The target is a PLP-dependent transferase from Atopobiaceae.

Target sequence: MADARYGSGLVPGGAGAGPLPSLEALGALSREMGSERWRLCSDVAQVVASYLACHPRVARVRYPGLREDALYGRASCELVGGFGPIVCYEDAATGEWHTLDLTDETDARAVIARLG

Starting antibody Fv, numbered sequentially along each chain: VH: EVQLVESGPALVKPTQTLTLTCSFSGFSLDDPVGSISWIRQPPGKALEWLALIQTSLDIGYITYSSSLKTRLTISKDTSKSQVVLTMTNMDPVDTATYYCARSYAYQNNDDKAFNLWGRGTLVTVSS VL: QPVLTQPPSASGTPGQRVTISCSGSSSNIGRLAVSWYQQVPGTAPKLLIYGNSNRPSGVPDRFSGSKSATSASLAISGLQSEDEADYYCAAWDVGPDPSLVFGGGTKLTVL

In silico complex, binder last:
Amino acid sequence: MADARYGSGLVPGGAGAGPLPSLEALGALSREMGSERWRLCSDVAQVVASYLACHPRVARVRYPGLREDALYGRASCELVGGFGPIVCYEDAATGEWHTLDLTDETDARAVIARLG
Amino acid sequence: EVQLVESGPALVKPTQTLTLTCSFSGFSLDDPVGSISWIRQPPGKALEWLALIQTSLDIGYITYSSSLKTRLTISKDTSKSQVVLTMTNMDPVDTATYYCARSYAYQNNDDKAFNLWGRGTLVTVSS
Amino acid sequence: QPVLTQPPSASGTPGQRVTISCSGSSSNIGRLAVSWYQQVPGTAPKLLIYGNSNRPSGVPDRFSGSKSATSASLAISGLQSEDEADYYCAAWDVGPDPSLVFGGGTKLTVL
């Protein structure tokens, strides 16, 4: 299983780019994946984002499924079956942002073990 | 309402292992990023953080005070709504009031504060 | 020796404004949020300020927090006798071993 934390900057930003894809892009991805794959990777991403949010080396986490994320309200209304496979986080020591693409991940515990 | 209650022995002899339990109860909301810490305070002295465990995940983040980490173990039993701290090789300098406290670990560090504290339990280490 | 440095004491008279400083470093206050706690002797600490400057529900707006560079400040305006307590700042430190650190505490006396 590929280490999702080493994914290259595969999350396109729109004008005024944030670290997450737009809700329109997430909706399109959901339709391409189909509901089963979308639900599975969304479940993994939800757990991974929650873990990172507690982690002291992580300054900020962006994931539409976190209640404090600016996209949560709109995402919970516009996305069906989950919030998708993309988690972004900021390293507290360096200020650098990292993007995790969890599209093919089925085991949140394995992802968390690689993240440390 | 959500409450935290510390329990454990009031008196421990030097070299013994201390086991403290933090029981949480009440009308808690699901908080996928919530955590419990242990903090102690020797009489008349400052607060000292000991350990943290993320309580909302089966495999949650755990971390310890660097100066005490070889003596500390934190664990949880979600079926009993409990967090347990074990501290080995107790010494009279470890005499303190021990608190458990809950924090919300949101998407940024601005929300990692201790918004709920137990009343504390005094542990005296003496022969 | 606490990682976060606070004055050991502060004082003021009712109605005045008092500030309590908290001095840290780039690995804590410089990168991460500060929280402040009030502790009336014999009781558990109570959260006053989180996220550098936010007040939880039930904390009067005469308590305010701020941060600049690696230092933080708690201000209490309209000082009242019930404000007599110990005050602690706290922040995560992301040095080699991440840990939560408290200041040494400030005893506030209301004269």

All structures and binding outcomes here are predicted, and none has been measured.

## Step 1

Problem. Heavy Leu57 rests against Val47, Ser50 and Tyr51 on a target helix, while light Asp97 makes no steady contact. What follows from mutating heavy leucine 57 to alanine and light aspartate 97 to phenylalanine?

Solution. The variant comes out behind in the prediction, so the starting design stays. Neither new residue holds a contact. Alanine is probably too short to cover the helix, though the phenylalanine may share the blame.

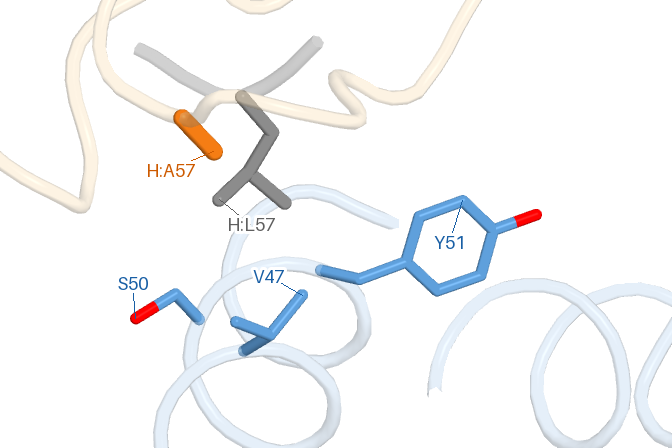
Heavy leucine 57 to alanine near target Val47, Ser50 and Tyr51, with the old side chain gray, the new one orange and the target blue. The close-ups each come from a single predicted structure, whose polar contacts are dashed; a bond that most other predictions lack is treated as absent in the text.

## Step 2

Problem. In heavy CDR3, Tyr106 lies against target Glu68, and Asn109 forms a backbone-to-backbone hydrogen bond with target Ala59. How does the design fare with heavy tyrosine 106 to glycine and heavy asparagine 109 to glutamine?

Solution. The pair is expected to help, and both mutations carry forward. Gly106 only grazes the target. Gln109 keeps the Ala59 bond and reaches the backbone of target His55 and Pro56. Heavy Gln107 gains hydrogen bonds to target Val61 and Asp69, although heavy Val33 loses its contacts. Less bulk and a longer amide may together let the loop settle better.

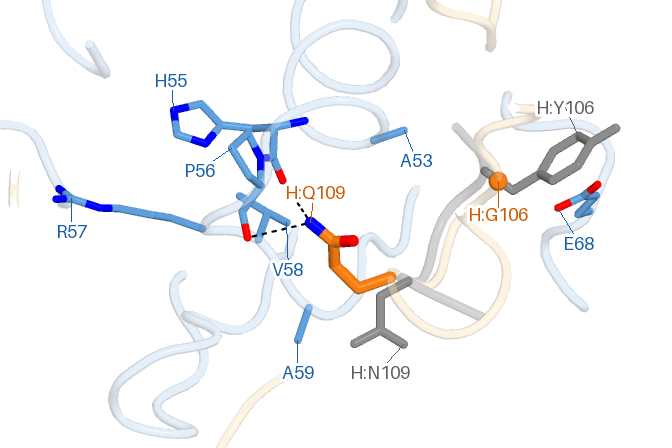
Heavy tyrosine 106 to glycine and asparagine 109 to glutamine, with target His55, Pro56, Ala59 and Glu68.

## Step 3

Problem. Light Arg31 touches target Ala93 and hydrogen-bonds to its backbone, while light Pro98 sits against target Pro56 and Arg57. What do light arginine 31 to tyrosine and light proline 98 to tryptophan do?

Solution. In the prediction they fall behind the best design so far and are dropped. Both aromatics keep the same neighbors, but the Ala93 hydrogen bond disappears, as does the one from heavy Gln109 to target His55. The rings may add bulk without improving the fit.

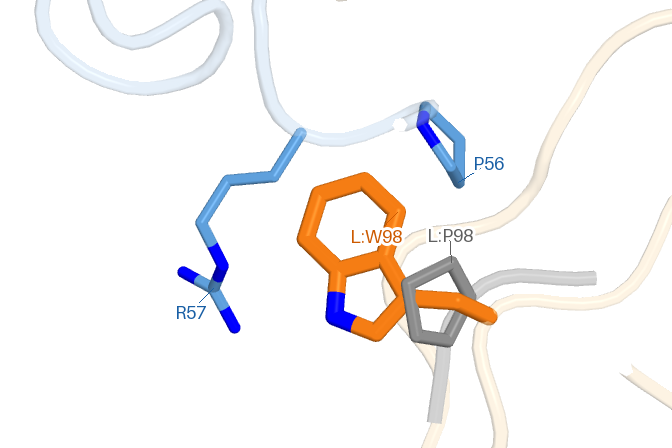
Light proline 98 to tryptophan beside target Pro56 and Arg57.

## Step 4

Problem. Heavy Pro32, in CDR1, has no steady contact, and heavy Leu52, in CDR2, just brushes target Cys54. What is the effect of heavy proline 32 to tyrosine and heavy leucine 52 to serine?

Solution. The prediction is about level, and neither is kept. Tyr32 grazes target Glu68, and Ser52 makes no lasting contact. Both positions seem peripheral.

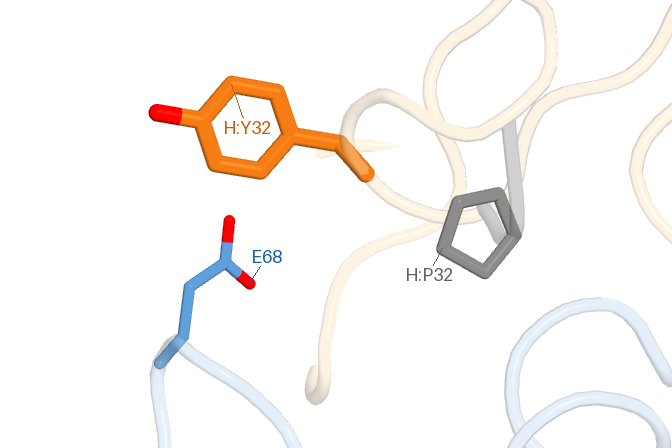
Heavy proline 32 to tyrosine near target Glu68, with the old binder overlaid on the new pose.

## Step 5

Problem. Heavy Tyr61, in CDR2, nestles against target Tyr51, His55 and Pro56, while heavy Pro32 makes no steady contact. How do heavy proline 32 to asparagine and heavy tyrosine 61 to tryptophan fare?

Solution. They are expected to hurt badly and are discarded. Trp61 touches the same residues, Asn32 holds no contact, and heavy Gln109 loses its bond to target His55. The larger ring may crowd this site, or asparagine may unsettle CDR1, but the contacts hardly explain so large a drop.

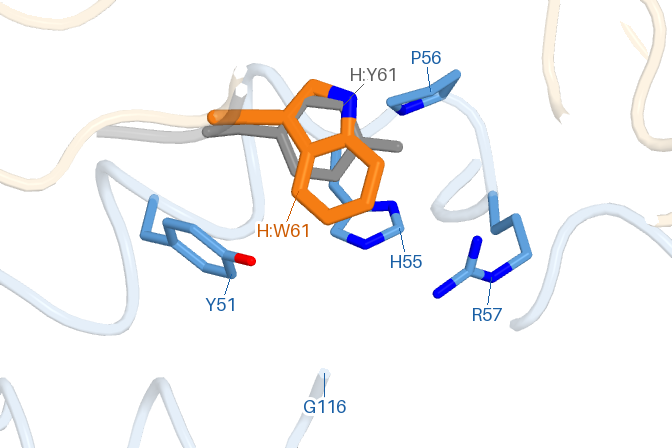
Heavy tyrosine 61 to tryptophan among target Tyr51, His55 and Pro56.

## Step 6

Problem. Heavy Asn108 leans on target Arg60, and light Asp97 has no steady partner. What happens with heavy asparagine 108 to valine and light aspartate 97 to leucine?

Solution. The best design so far stays ahead in the prediction. Neither new side chain engages the target. Despite gains elsewhere, heavy Gln107 and Gln109 lose their backbone pairing with target Val61 and Ala59. Branched valine may distort the loop between them.

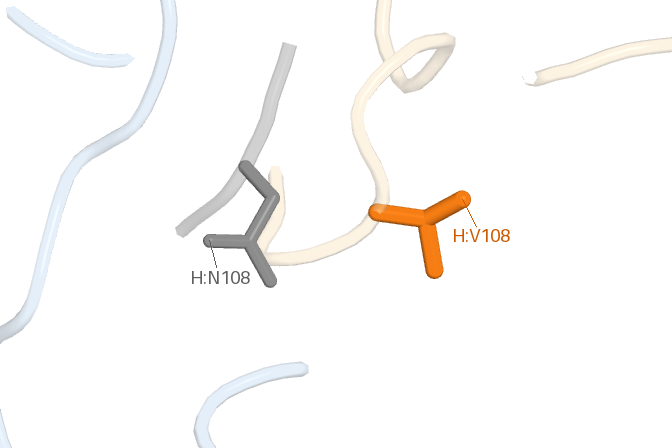
Heavy asparagine 108 to valine, with the old binder overlaid on the new pose and no target residue close enough to draw.

## Step 7

Problem. Neither heavy Val33 nor heavy Ser103 now touches the target steadily. What comes of heavy valine 33 to proline and heavy serine 103 to methionine?

Solution. This variant comes out ahead in the prediction and becomes the best design so far. Neither new residue makes steady contact, and heavy Lys112 replaces heavy Gln109 in bonding to the target His55 backbone. The contacts do not explain the gain, which might reflect better-supported loops.

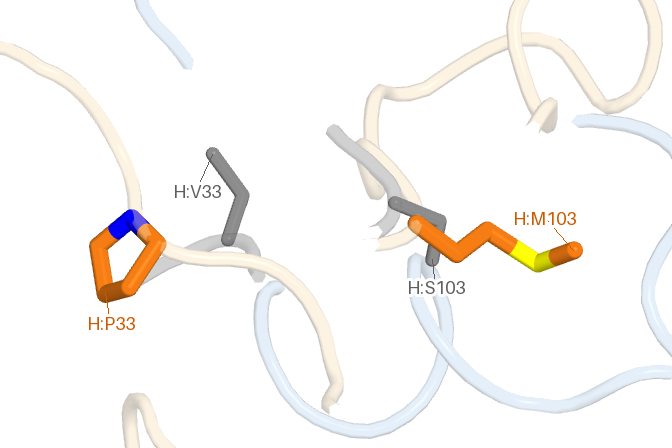
Heavy valine 33 to proline and serine 103 to methionine, with the old binder overlaid on the new pose and no target residue close enough to draw.

## Step 8

Problem. Heavy Ser56 has no steady contact, and light Arg31 still touches and hydrogen-bonds to target Ala93. How does the design respond to heavy serine 56 to asparagine and light arginine 31 to asparagine?

Solution. Together they are expected to help, and both are kept. Heavy Asn56 brushes target Ser50. Light Asn31 stays against Ala93 without the hydrogen bond, so that bond appears dispensable. Light Val94 moves from target Ala92 and Ala93 onto Pro56, perhaps seating the light chain better.

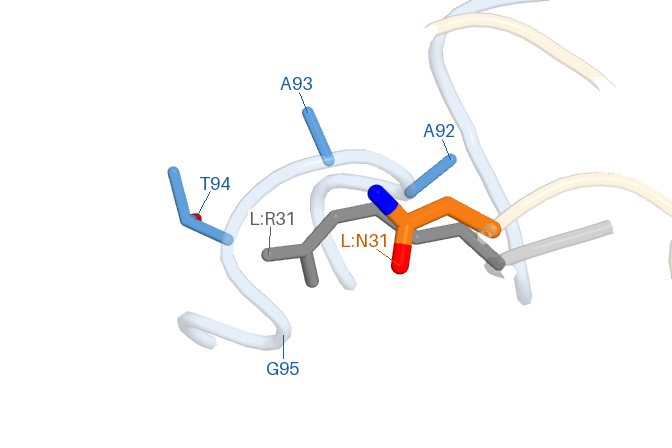
Light arginine 31 to asparagine beside target Ala92, Ala93 and Thr94.

## Step 9

Problem. Heavy Leu57 covers target Val47, Ser50 and Tyr51. Heavy Lys112 touches target Cys54 and hydrogen-bonds to the backbone of Ala53 and His55. What results from heavy leucine 57 to tyrosine and heavy lysine 112 to tyrosine?

Solution. The variant lands far behind in the prediction and is set aside, despite a new salt bridge between heavy Asp31 and target Arg67. Tyr57 loses target Tyr51, and Tyr112 keeps only the Ala53 bond. Lysine's positive charge probably suits the carbonyls exposed at this helix end better than a neutral ring does.

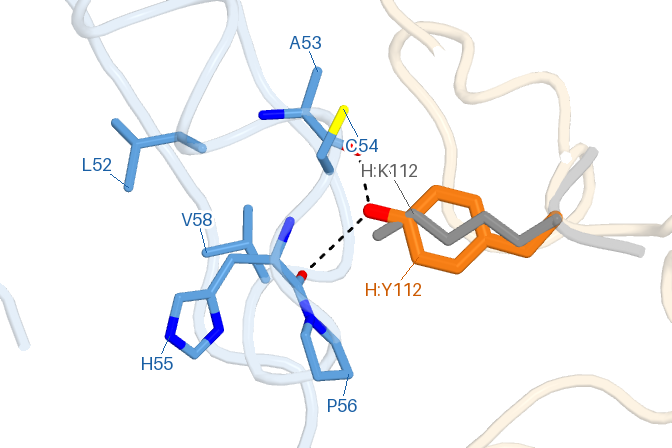
Heavy lysine 112 to tyrosine near target Ala53, Cys54 and His55.

## Step 10

Problem. Heavy Gly106 skims target Ala53 and Glu68, and light Pro98 rests on target Pro56 and Arg57. Where do heavy glycine 106 to leucine and light proline 98 to tryptophan leave the design?

Solution. A large loss is predicted, and neither is kept. Trp98 retains its neighbors and Leu106 grazes Glu68, but the pose shifts, and heavy Tyr104 and Gln107 lose their hydrogen bonds to Glu68. Position 106 may need to stay small, although Trp98 was also present in the setback of step 3.

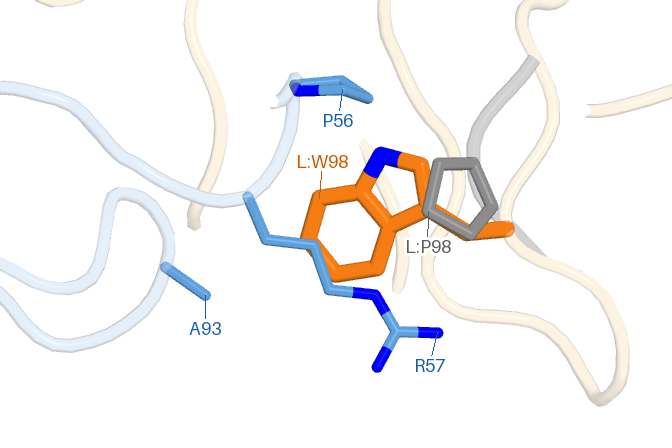
Light proline 98 to tryptophan with target Pro56, Arg57 and Ala93.

## Step 11

Problem. Heavy Gln107 hydrogen-bonds to the target Val61 backbone and to Glu68 and Asp69. Light Val94 lies against target Pro56 and Arg57. What do heavy glutamine 107 to arginine and light valine 94 to glutamate achieve?

Solution. They are expected to hurt severely and are dropped. Arg107 merely rests on Glu68, and Glu94 leaves its predecessor's partners to skim target Ala92 and Ala93. Although opposite charges were nearby, neither forms a salt bridge. Precise fit seems to matter more here than charge.

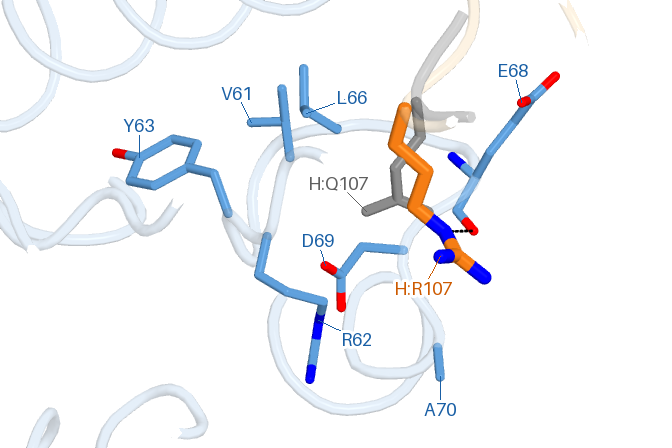
Heavy glutamine 107 to arginine near target Val61, Glu68 and Asp69.

## Step 12

Problem. Heavy Gln107 bridges target Val61, Glu68 and Asp69, while heavy Asn108 now only brushes target Ala59, Arg60 and Glu68. What about heavy glutamine 107 to asparagine with heavy asparagine 108 to alanine?

Solution. The pair trails in the prediction and is not kept. Asn107 preserves the Val61 bonds but loses those to Glu68 and Asp69, and Ala108 makes only glancing contact. The shorter amide probably cannot span the site.

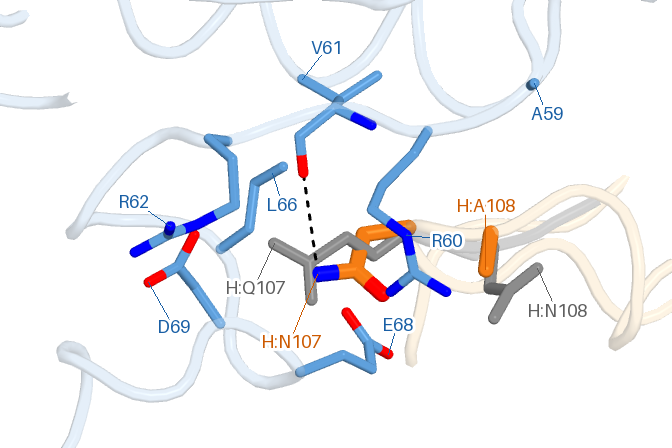
Heavy glutamine 107 to asparagine and asparagine 108 to alanine, with target Arg60, Val61, Glu68 and Asp69.

## Step 13

Problem. Heavy Leu57 meets target Val47, Ser50 and Tyr51, and heavy Tyr61 meets target Tyr51, Cys54, His55 and Pro56. How do heavy leucine 57 to isoleucine and heavy tyrosine 61 to phenylalanine compare?

Solution. They come out roughly even in the prediction, so the best design so far stands. Both keep their partners, though heavy Tyr104 loses its bond to target Glu68. Nonpolar shape appears to be what counts, with little need for the Tyr61 hydroxyl.

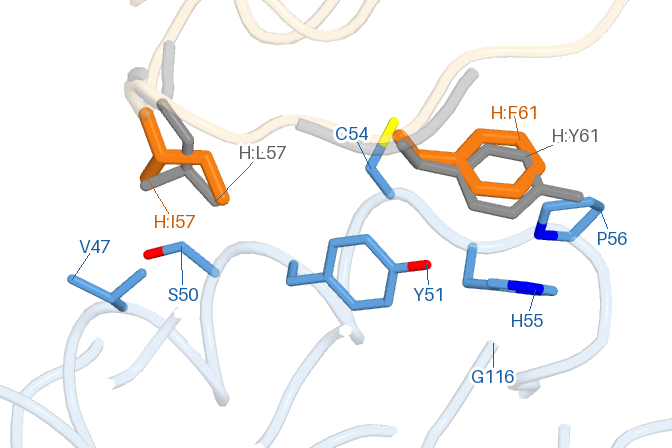
Heavy leucine 57 to isoleucine and tyrosine 61 to phenylalanine, against target Val47, Tyr51, His55 and Pro56.

## Step 14

Problem. Heavy Ala105 touches target Cys54, and heavy Gln109 lies against target Ala59, pairing with its backbone. What follows from heavy alanine 105 to leucine and heavy glutamine 109 to leucine?

Solution. This combination is expected to hurt and is discarded. Leu105 still touches Cys54, but Leu109 loses the backbone bond. Contacts with target Val61, Pro56 and Ala93 also slip, suggesting that the leucines displace the loop.

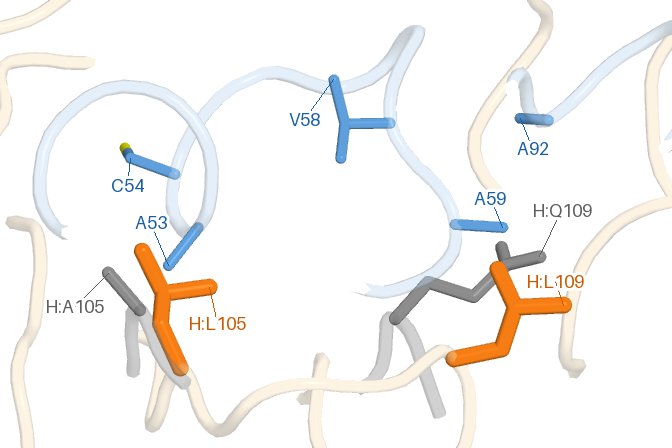
Heavy alanine 105 to leucine and glutamine 109 to leucine, near target Cys54 and Ala59.

## What the predictions favor

The best design overall comes from step 8. It carries heavy Pro33, Asn56, Met103, Gly106 and Gln109 with light Asn31, and comes out far ahead of the start, with a confidently predicted interface.

Final sequences: VH: EVQLVESGPALVKPTQTLTLTCSFSGFSLDDPPGSISWIRQPPGKALEWLALIQTNLDIGYITYSSSLKTRLTISKDTSKSQVVLTMTNMDPVDTATYYCARMYAGQNQDDKAFNLWGRGTLVTVSS VL: QPVLTQPPSASGTPGQRVTISCSGSSSNIGNLAVSWYQQVPGTAPKLLIYGNSNRPSGVPDRFSGSKSATSASLAISGLQSEDEADYYCAAWDVGPDPSLVFGGGTKLTVL

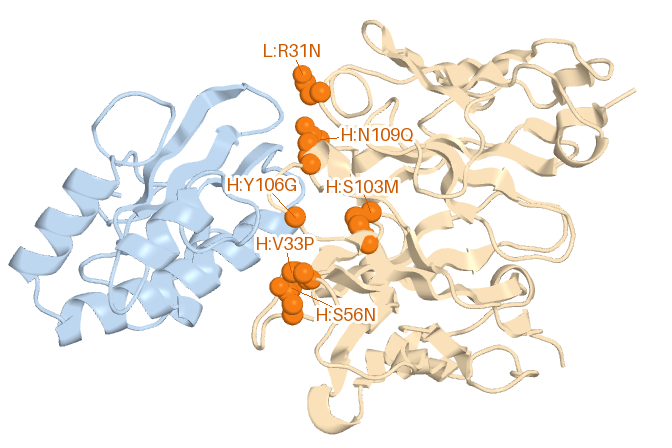
The final complex, with the target pale blue, the binder pale orange and side chains that differ from the start as orange spheres.

Because mutations came in pairs, each positional preference is an inference. On the target helix from Val47 to Cys54 and the loop just beyond, the predictions favor leucine or isoleucine at heavy 57, tyrosine or phenylalanine at heavy 61, and lysine at heavy 112 to meet the backbone carbonyls. Along target Ala59 to Val61 and at Glu68 and Asp69, they favor glutamines at heavy 107 and 109, supported by Tyr104, small residues at 105 and 106, and Asn108. Target Pro56 and Arg57 suit compact light Val94 and Pro98.

The predictions argue against tryptophan at heavy 61 or light 98, larger or greasier side chains in heavy CDR3's contact stretch, shortening heavy 57 or 107, and trading a well-fitted neutral residue for a charged one.